# Designing a minibinder against a Lishizhenia protein N-acetyltransferase

The target was a RimJ/RimL family protein N-acetyltransferase from Lishizhenia.

Target sequence: MDYFNLSTARLNLRPMEKEDVNSWAEFFENNNSLHFLGIEACKTHKEMAEEWIEKQFPRYENENLGLLASIDKATGDIVGVCGIIPREINGKKEYELAYSVKPKYWQKGYASEMTACVKAYAQEKLDIDRIISIIHVDNHPSKKVAQKNGMESTEQTTYLNMPVEVFALGLK

Starting binder sequence: SLSPEAERALREFRARRRERRRAAGSKSTMLSSADQEDLNATLDRLIRRGLGKEANYLAWKEALL

Predicted structure:
Amino acid sequence: MDYFNLSTARLNLRPMEKEDVNSWAEFFENNNSLHFLGIEACKTHKEMAEEWIEKQFPRYENENLGLLASIDKATGDIVGVCGIIPREINGKKEYELAYSVKPKYWQKGYASEMTACVKAYAQEKLDIDRIISIIHVDNHPSKKVAQKNGMESTEQTTYLNMPVEVFALGLK
Amino acid sequence: SLSPEAERALREFRARRRERRRAAGSKSTMLSSADQEDLNATLDRLIRRGLGKEANYLAWKEALL
């Protein structure tokens, strides 16, 4: 498996590109979940999408990981992002399974489909103890996706002033 | 756009972080514990100055993404 070229029944996963900015800016439109990510509207949707995309490039180069664009095979549209982000949490290196889906693609099973794909990559190719997801306590749809992947809530804590649950799945 | 104070705070935080990375010889993309303590202190200062929205935006772009 090549992390930068994963595939599902409906999706191709690839690195995000600068050219994705206008499509990914749609994530911020009519989205009542932004507060679960701590997002404040200090910039335009295009500017926030640009920062999201550009944040990934060092991850691709230096970690061989990061968020991938999930592309609908039938239309070529970006439905969401999904990937593994290395993070330091409480002085320990963790690997976060992270995912976000555009509002127009909610309730169609895309989050579960893309996360199952990236989880399978981690299980087969990463020599790590576990993956985690950091999910706002009120983000019930996101918690359901984590549970469908076999993840369990291990801790409720505060992360950057947000009340979150840390979901985890052992890989060894 | 950010206020001049928030932009200066971000620039100074990033400069301190670059120096910590250089001193450690690190190419890691992660915020270290020291980076996180520094960022939290930076955000708290902005909040006390009435720049809470800008502090939240900086937390998102520097730490949550």
């Amino acid at each position: 498996m090549d992390y930068f070229n994963l595939s599902t029944a409906r999706l191709n996963l690839r690195p995000m590109e600068k050219e994705d900015v206008n499509s990914w800016a749609e994530f911020f439109e009519n989205n009542n979940s932004l507060h679960f990510l701590g997002i404040e509207a200090c910039k335009t949707h295009k500017e926030m999408a640009e920062e999201w995309i550009e944040k990934q490039f060092p991850r691709y180069e230096n970690e061989n990981l990061g968020l991938l664009a999930s592309i609908d095979k039938a239309t070529g549209d970006i439905v969401g992002v999904c990937g593994i982000i290395p993070r330091e949490i409480n002085g320990k290196k963790e690997y976060e399974l992270a995912y976000s889906v555009k509002p127009k693609y909610w309730q169609k099973g895309y989050a579960s489909e893309m996360t199952a794909c990236v989880k399978a990559y981690a299980q087969e190719k990463l020599d790590i103890d576990r993956i985690i997801s950091i999910i706002h306590v009120d983000n019930h749809p996101s918690k359901k996706v984590a549970q469908k992947n076999g993840m369990e809530s291990t801790e409720q804590t505060t992360y950057l002033n947000m009340p979150v649950e840390v979901f985890a799945l052992g890989l060894k | 756009s950010l206020s001049p104070e928030a932009e200066r705070a971000l620039r100074e935080f990033r400069a301190r972080r670059r120096e910590r990375r250089r001193a450690a010889g690190s190419k890691s993309t992660m915020l270290s514990s020291a980076d996180q303590e520094d960022l939290n202190a930076t955000l708290d200062r902005l909040i006390r100055r009435g720049l809470g929205k800008e502090a939240n935006y900086l937390a998102w772009k520097e730490a949550l993404l």

All structures and effects on binding were computed by a prediction model, and none was measured.

## The central loop and helix 3

Mutating binder Ser28 to Gln, Met30 to Leu and Lys53 to Glu was predicted to be strongly unfavorable for binding, relative to the starting design, which served as the reference. Leu30 kept methionine's contacts, and position 28 remained peripheral. However, Glu53 placed a negative charge beside target Glu40, and binder Thr29 lost contacts with target Arg59 and Glu63. Either effect could have contributed.

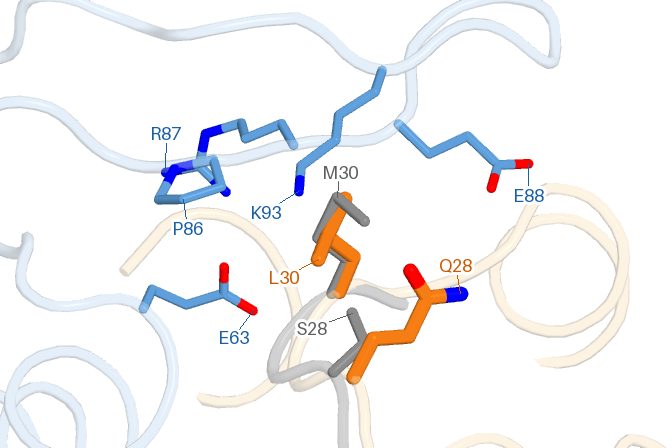
Met30 to Leu and Ser28 to Gln near target Glu63, Pro86, Arg87, Glu88 and Lys93, with old side chains gray, new ones orange and target residues blue. In every panel, a dashed line is a polar contact in that particular model; the text follows the consensus of the predictions, so the two can differ.

The predicted outcome of Ser1 to Ala, Lys53 to Glu and Glu62 to Met was a large loss of engagement. Binder positions 1 and 62 kept their backbone hydrogen bonds, while Glu53 again approached target Glu40. This repeated clash of charges made repulsion a plausible cause, although it was never tested alone.

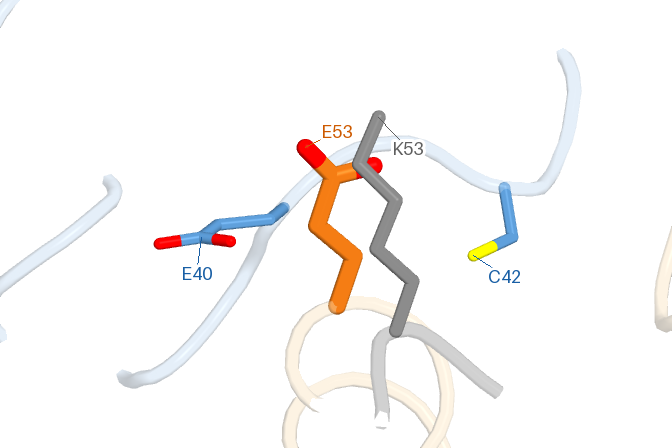
Lys53 to Glu near target Glu40 and Cys42.

Binding under Glu62 to Arg alone was predicted to be severely impaired. Binder residues 61 and 62 both lost their backbone hydrogen bonds to target Lys55. The arginine brought a positive charge close to that lysine, and repulsion probably disturbed the end of helix 3.

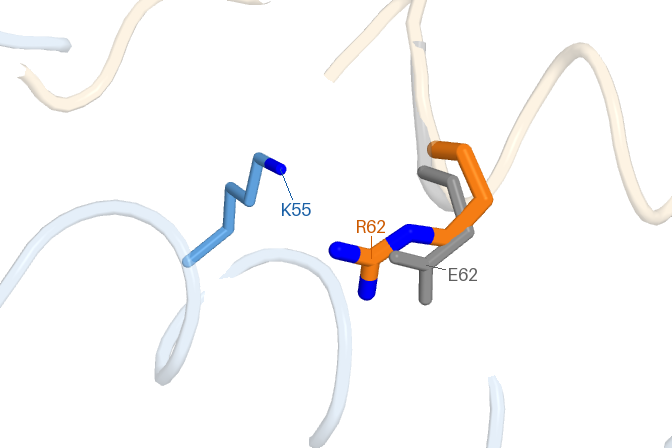
Glu62 to Arg near target Lys55.

With Thr29 to Ile, Ala59 to Glu and Leu64 to Phe, modelled binding was far poorer. The mutant had no reliable bound arrangement, so the cause could not be located. Isoleucine lacked the hydroxyl that let Thr29 bond to target Glu63, and Glu59 introduced a charge near hydrophobic target Leu160.

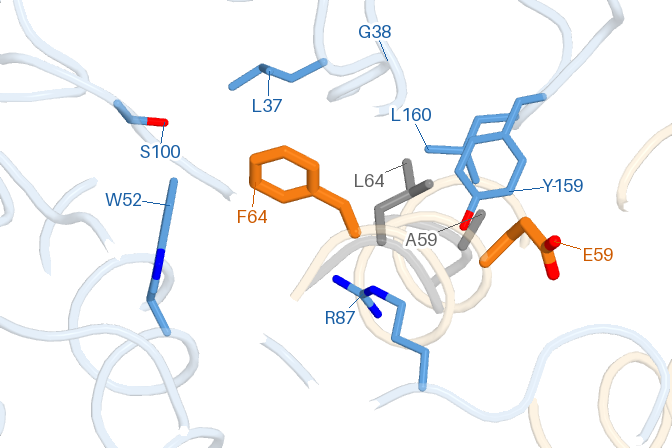
Leu64 to Phe and Ala59 to Glu near target Leu37, Trp52, Arg87, Tyr159 and Leu160.

## The hydrophobic contacts of helix 3

Thr29 to Trp, Trp60 to Tyr and Leu65 to Val together were predicted to be unfavorable. Binder Trp60 had nestled against target Phe28, Ile39, Met48 and Trp52, and the smaller tyrosine no longer reached Phe28. Trp29 traded the hydrogen bonds to target Glu63 for one to Asn62, while Val65 preserved leucine's packing. The losses at positions 29 and 60 were the likelier causes.

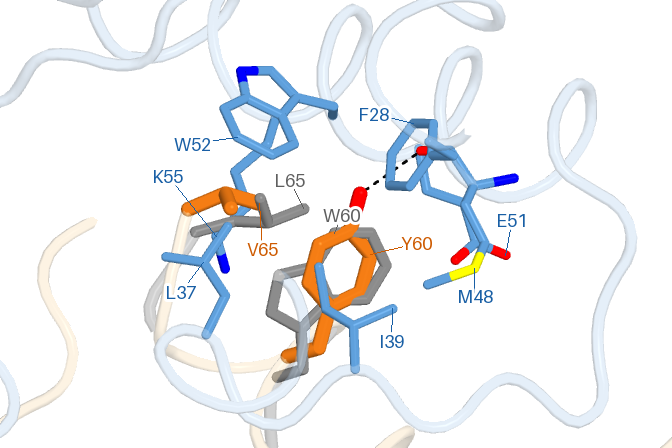
Leu65 to Val and Trp60 to Tyr near target Phe28, Ile39, Met48, Trp52 and Lys55.

The computed outcome of Tyr57 to Arg, Ala63 to Lys and Leu64 to Gln was a large loss. The model could not place this mutant with confidence. All three original side chains had rested against the target, including its Met48, Leu160 and Met162, and charged or polar replacements presumably suited these greasy surfaces poorly.

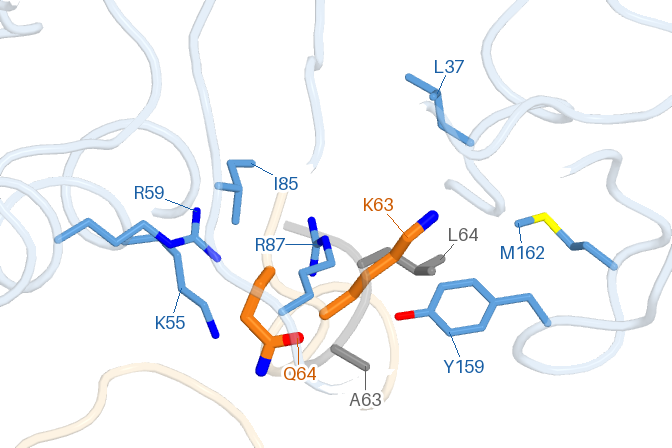
Leu64 to Gln and Ala63 to Lys, overlaid on the reference pose, near target Leu37, Arg87, Tyr159 and Met162.

Predicted binding under Ser32 to Asp, Tyr57 to Trp and Leu64 to Ala was impaired. Trp57 retained tyrosine's packing but lost its hydrogen bond to target Glu51. Ala64 was too short to reach target Tyr159, Leu160 and Met162, and Asp32 only grazed target Glu88. The lost bond and lost packing may both have mattered.

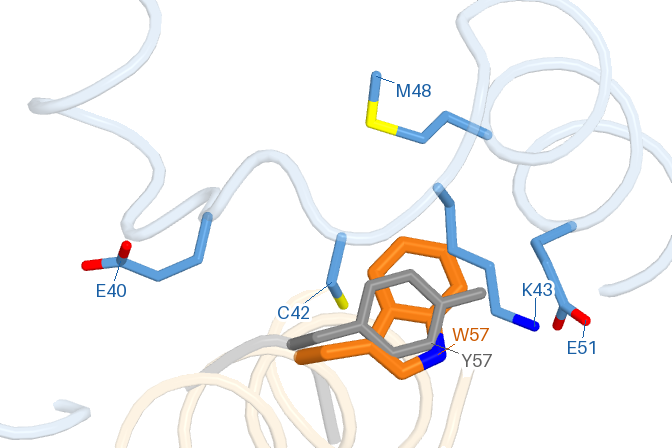
Tyr57 to Trp near target Cys42, Lys43, Met48 and Glu51.

With Leu65 to Ala alone, binding was expected to be comparable. The binder's terminal residue gave up packing against target Lys55 but still touched Trp52, kept its backbone hydrogen bond to Arg59 and added one to Gln56. A large side chain appeared dispensable here, and Leu65 stayed in the reference.

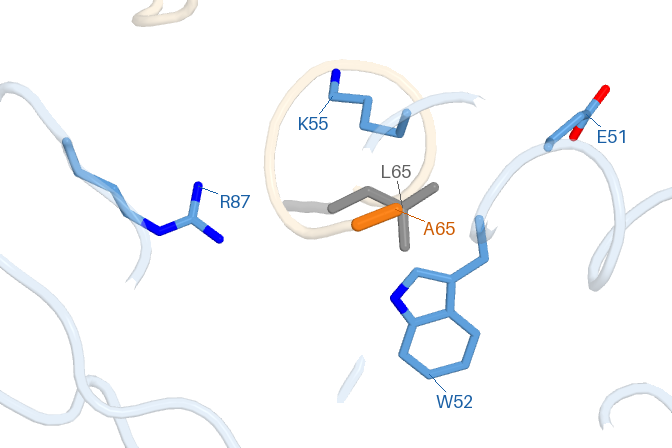
Leu65 to Ala near target Glu51, Trp52, Lys55 and Arg87.

Tyr57 to Thr was predicted to be highly unfavorable. The tyrosine had lain against target Cys42, Lys43 and Met48 while hydrogen bonding to Glu51, whereas threonine hardly reached the surface. This single mutation suggested that Tyr57 was an anchor, with a ring that both supplied packing and carried the hydroxyl to its partner.

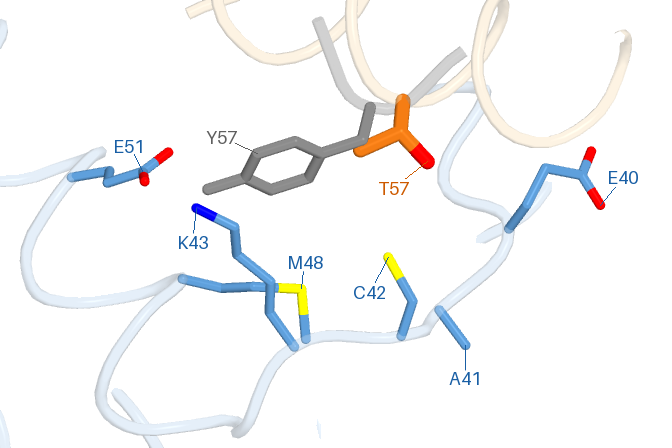
Tyr57 to Thr near target Cys42, Lys43, Met48 and Glu51.

## The surface around target Tyr159 and Leu160

The modelled outcome of Ala59 to Val, Ala63 to Ile and Leu64 to Ile was a loss. All three new side chains touched target Leu160, but Ile64 no longer reached Tyr159 or Met162. Branching close to the backbone may have fitted this site badly, and it also tends to destabilize helices.

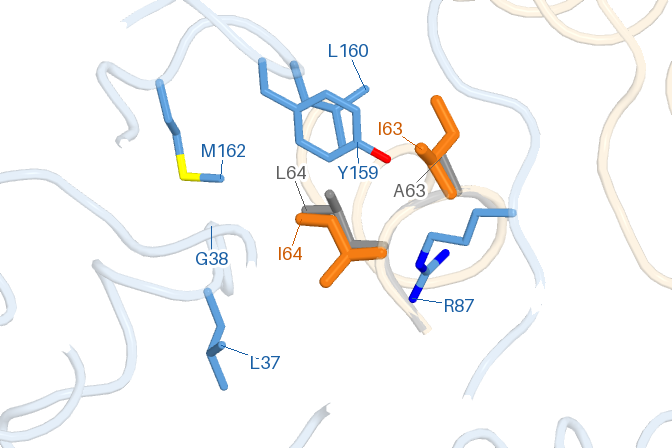
Leu64 to Ile and Ala63 to Ile near target Arg87, Tyr159, Leu160 and Met162.

Binding under Leu31 to Lys, Leu64 to Tyr and Leu65 to Ile was predicted to be greatly impaired. No dependable complex emerged, leaving no contacts to explain the result. Tyr64 may have introduced a hydroxyl without a partner, but the other mutations could not be excluded.

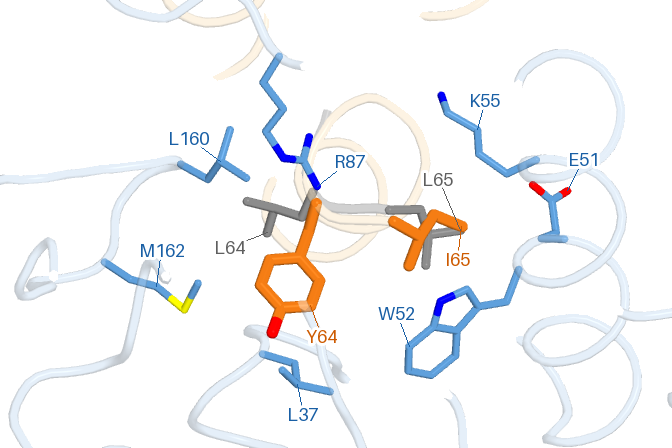
Leu65 to Ile and Leu64 to Tyr near target Trp52, Lys55, Arg87, Leu160 and Met162.

With Asn40 to Ala, in binder helix 2, predicted binding was comparable. Asparagine had only brushed target Leu160, and alanine made no lasting contact, so there was apparently little to lose. The reference kept Asn40.

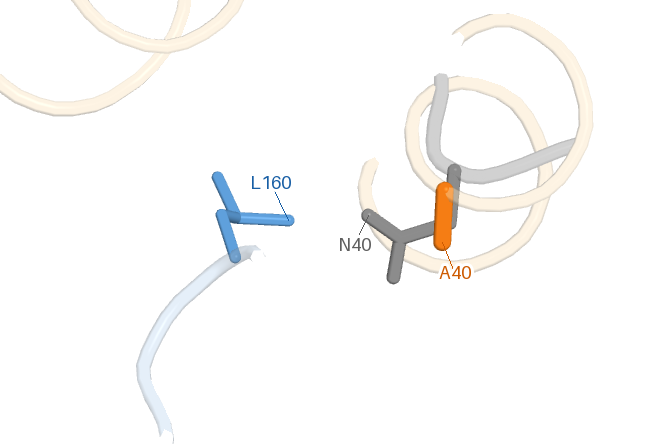
Asn40 to Ala near target Leu160.

Ala63 to Gly was predicted to be favorable, and this mutant became the reference. Removing the methyl group ended this residue's packing against target Leu160, but its backbone kept the hydrogen bond to target Arg87 and added one to Tyr159. Binder Leu39 now touched Leu160. Glycine's small size and flexibility probably let the helix end settle more closely.

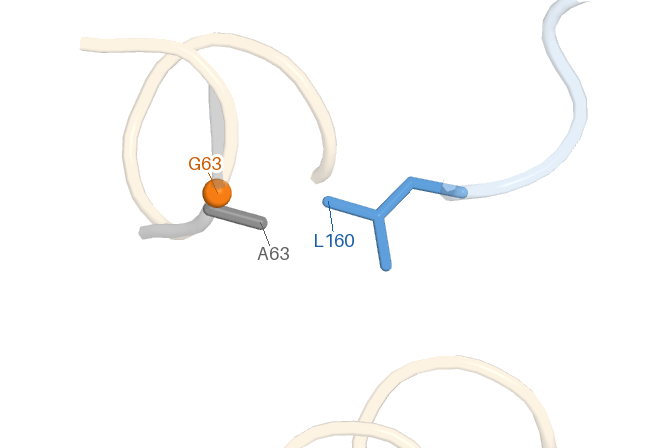
Ala63 to Gly near target Leu160.

The predicted outcome of Thr42 to Ala, Leu64 to Phe and Leu65 to Gln was an improvement, and all three were carried forward. Phe64 touched target Tyr159 and Met162 and regained the Leu160 contact that Leu64 had lost in the Gly63 mutant. Gln65 still lay against target Trp52 and Lys55, while position 42 made no stable contact. No mutation could be credited alone, but the earlier loss with Phe64 evidently depended on the surrounding sequence.

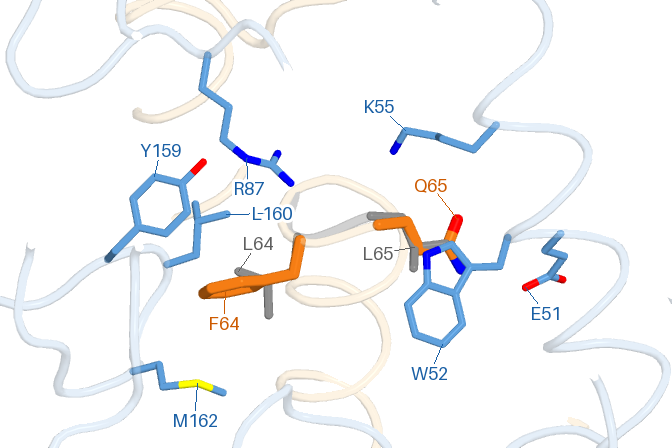
Leu65 to Gln and Leu64 to Phe near target Trp52, Lys55, Arg87, Tyr159, Leu160 and Met162.

Modelled binding under the reversion Gly63 to Ala was impaired. The restored methyl group touched target Leu160, while binder Phe64 lost that contact, suggesting competition for the same space. Glycine was thus preferred in both backgrounds and was retained.

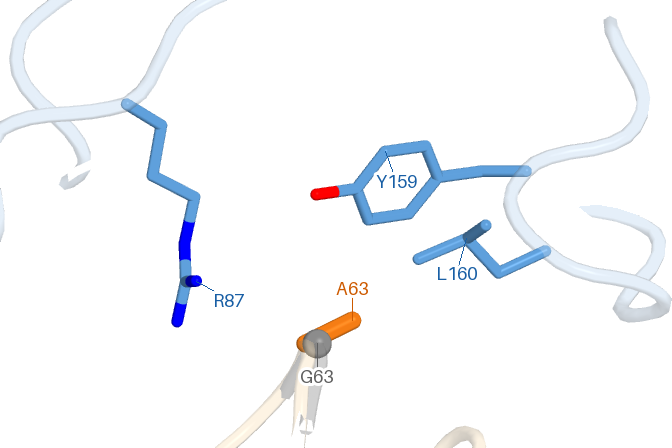
Gly63 to Ala near target Arg87, Tyr159 and Leu160.

## The surface around target Glu51

With Lys27 to Thr, Leu58 to Ile and Lys61 to Leu, binding was expected to be better, and all three entered the reference. Leu61 gave up lysine's salt bridge to target Glu51 but packed against both Glu51 and Lys55, whose side chains have nonpolar stems. In the binder's loop, Thr27 gained packing and a backbone hydrogen bond to target Asn62. Ile58 made no persistent contact. The individual contributions were unresolved, but the salt bridge was evidently not essential.

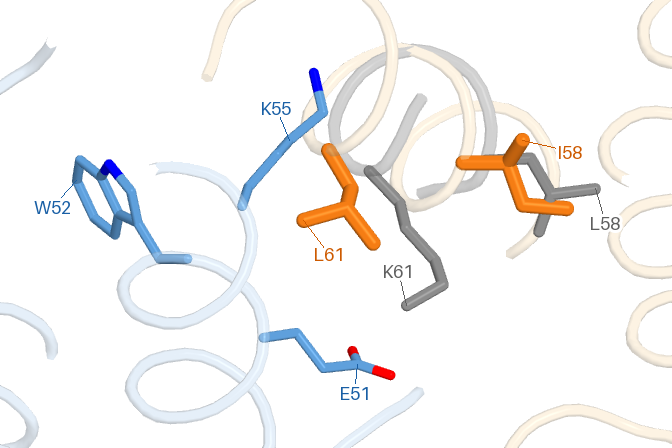
Lys61 to Leu and Leu58 to Ile near target Glu51, Trp52 and Lys55.

Ser32 to Gly, Tyr57 to Ser and Gly63 to Leu together were predicted to be strongly unfavorable. Ser57 exchanged tyrosine's broad packing and Glu51 bond for a hydrogen bond to the backbone of target Glu40. Leu63 touched target Tyr159 and Leu160 but lost the backbone bond to Tyr159, while position 32 stayed peripheral. The result agreed with the single mutations at positions 57 and 63.

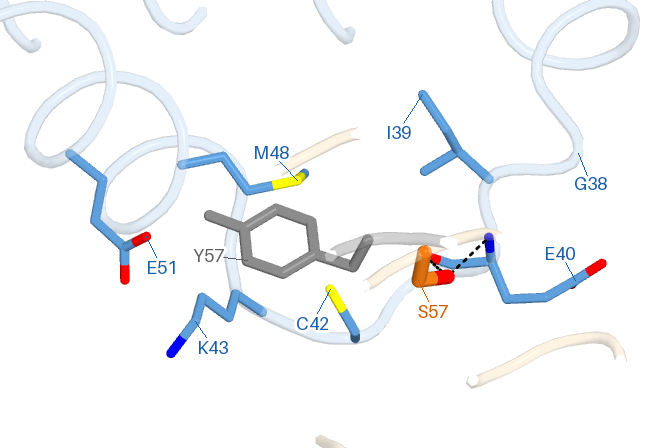
Tyr57 to Ser near target Ile39, Glu40, Cys42, Lys43, Met48 and Glu51.

## What the interface favored

The best design carried Lys27 to Thr, Thr42 to Ala, Leu58 to Ile, Lys61 to Leu, Ala63 to Gly, Leu64 to Phe and Leu65 to Gln. Its predicted binding was far better than that of the starting design, and its interface was modelled with confidence.

Final binder sequence: SLSPEAERALREFRARRRERRRAAGSTSTMLSSADQEDLNAALDRLIRRGLGKEANYIAWLEGFQ

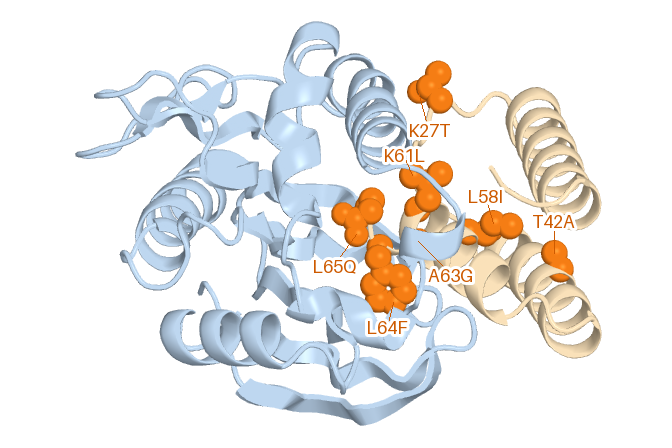
The final complex, with the target pale blue, the binder pale orange and side chains that differ from the start as orange spheres.

The predictions favored an interface built on binder helix 3. The clearest preferences were tyrosine at 57, packing on target Met48 and bonding to Glu51, and glycine at 63, with its backbone bonded to target Arg87 and Tyr159. Combined mutants supported tryptophan at 60 against target Phe28, Ile39 and Trp52, leucine at 61 across Glu51 and Lys55, and phenylalanine or leucine at 64 against Tyr159 and Met162. They also supported loop threonines at 27 and 29, beside target Asn62 and Glu63. Binder positions 40 and 65 tolerated alanine.

The predictions argued against a small side chain at 57, added bulk at 63 and a positive charge at 62 beside target Lys55. Less certainly, they disfavored small, polar or beta-branched residues at 64 and a negative charge at 53 beside target Glu40.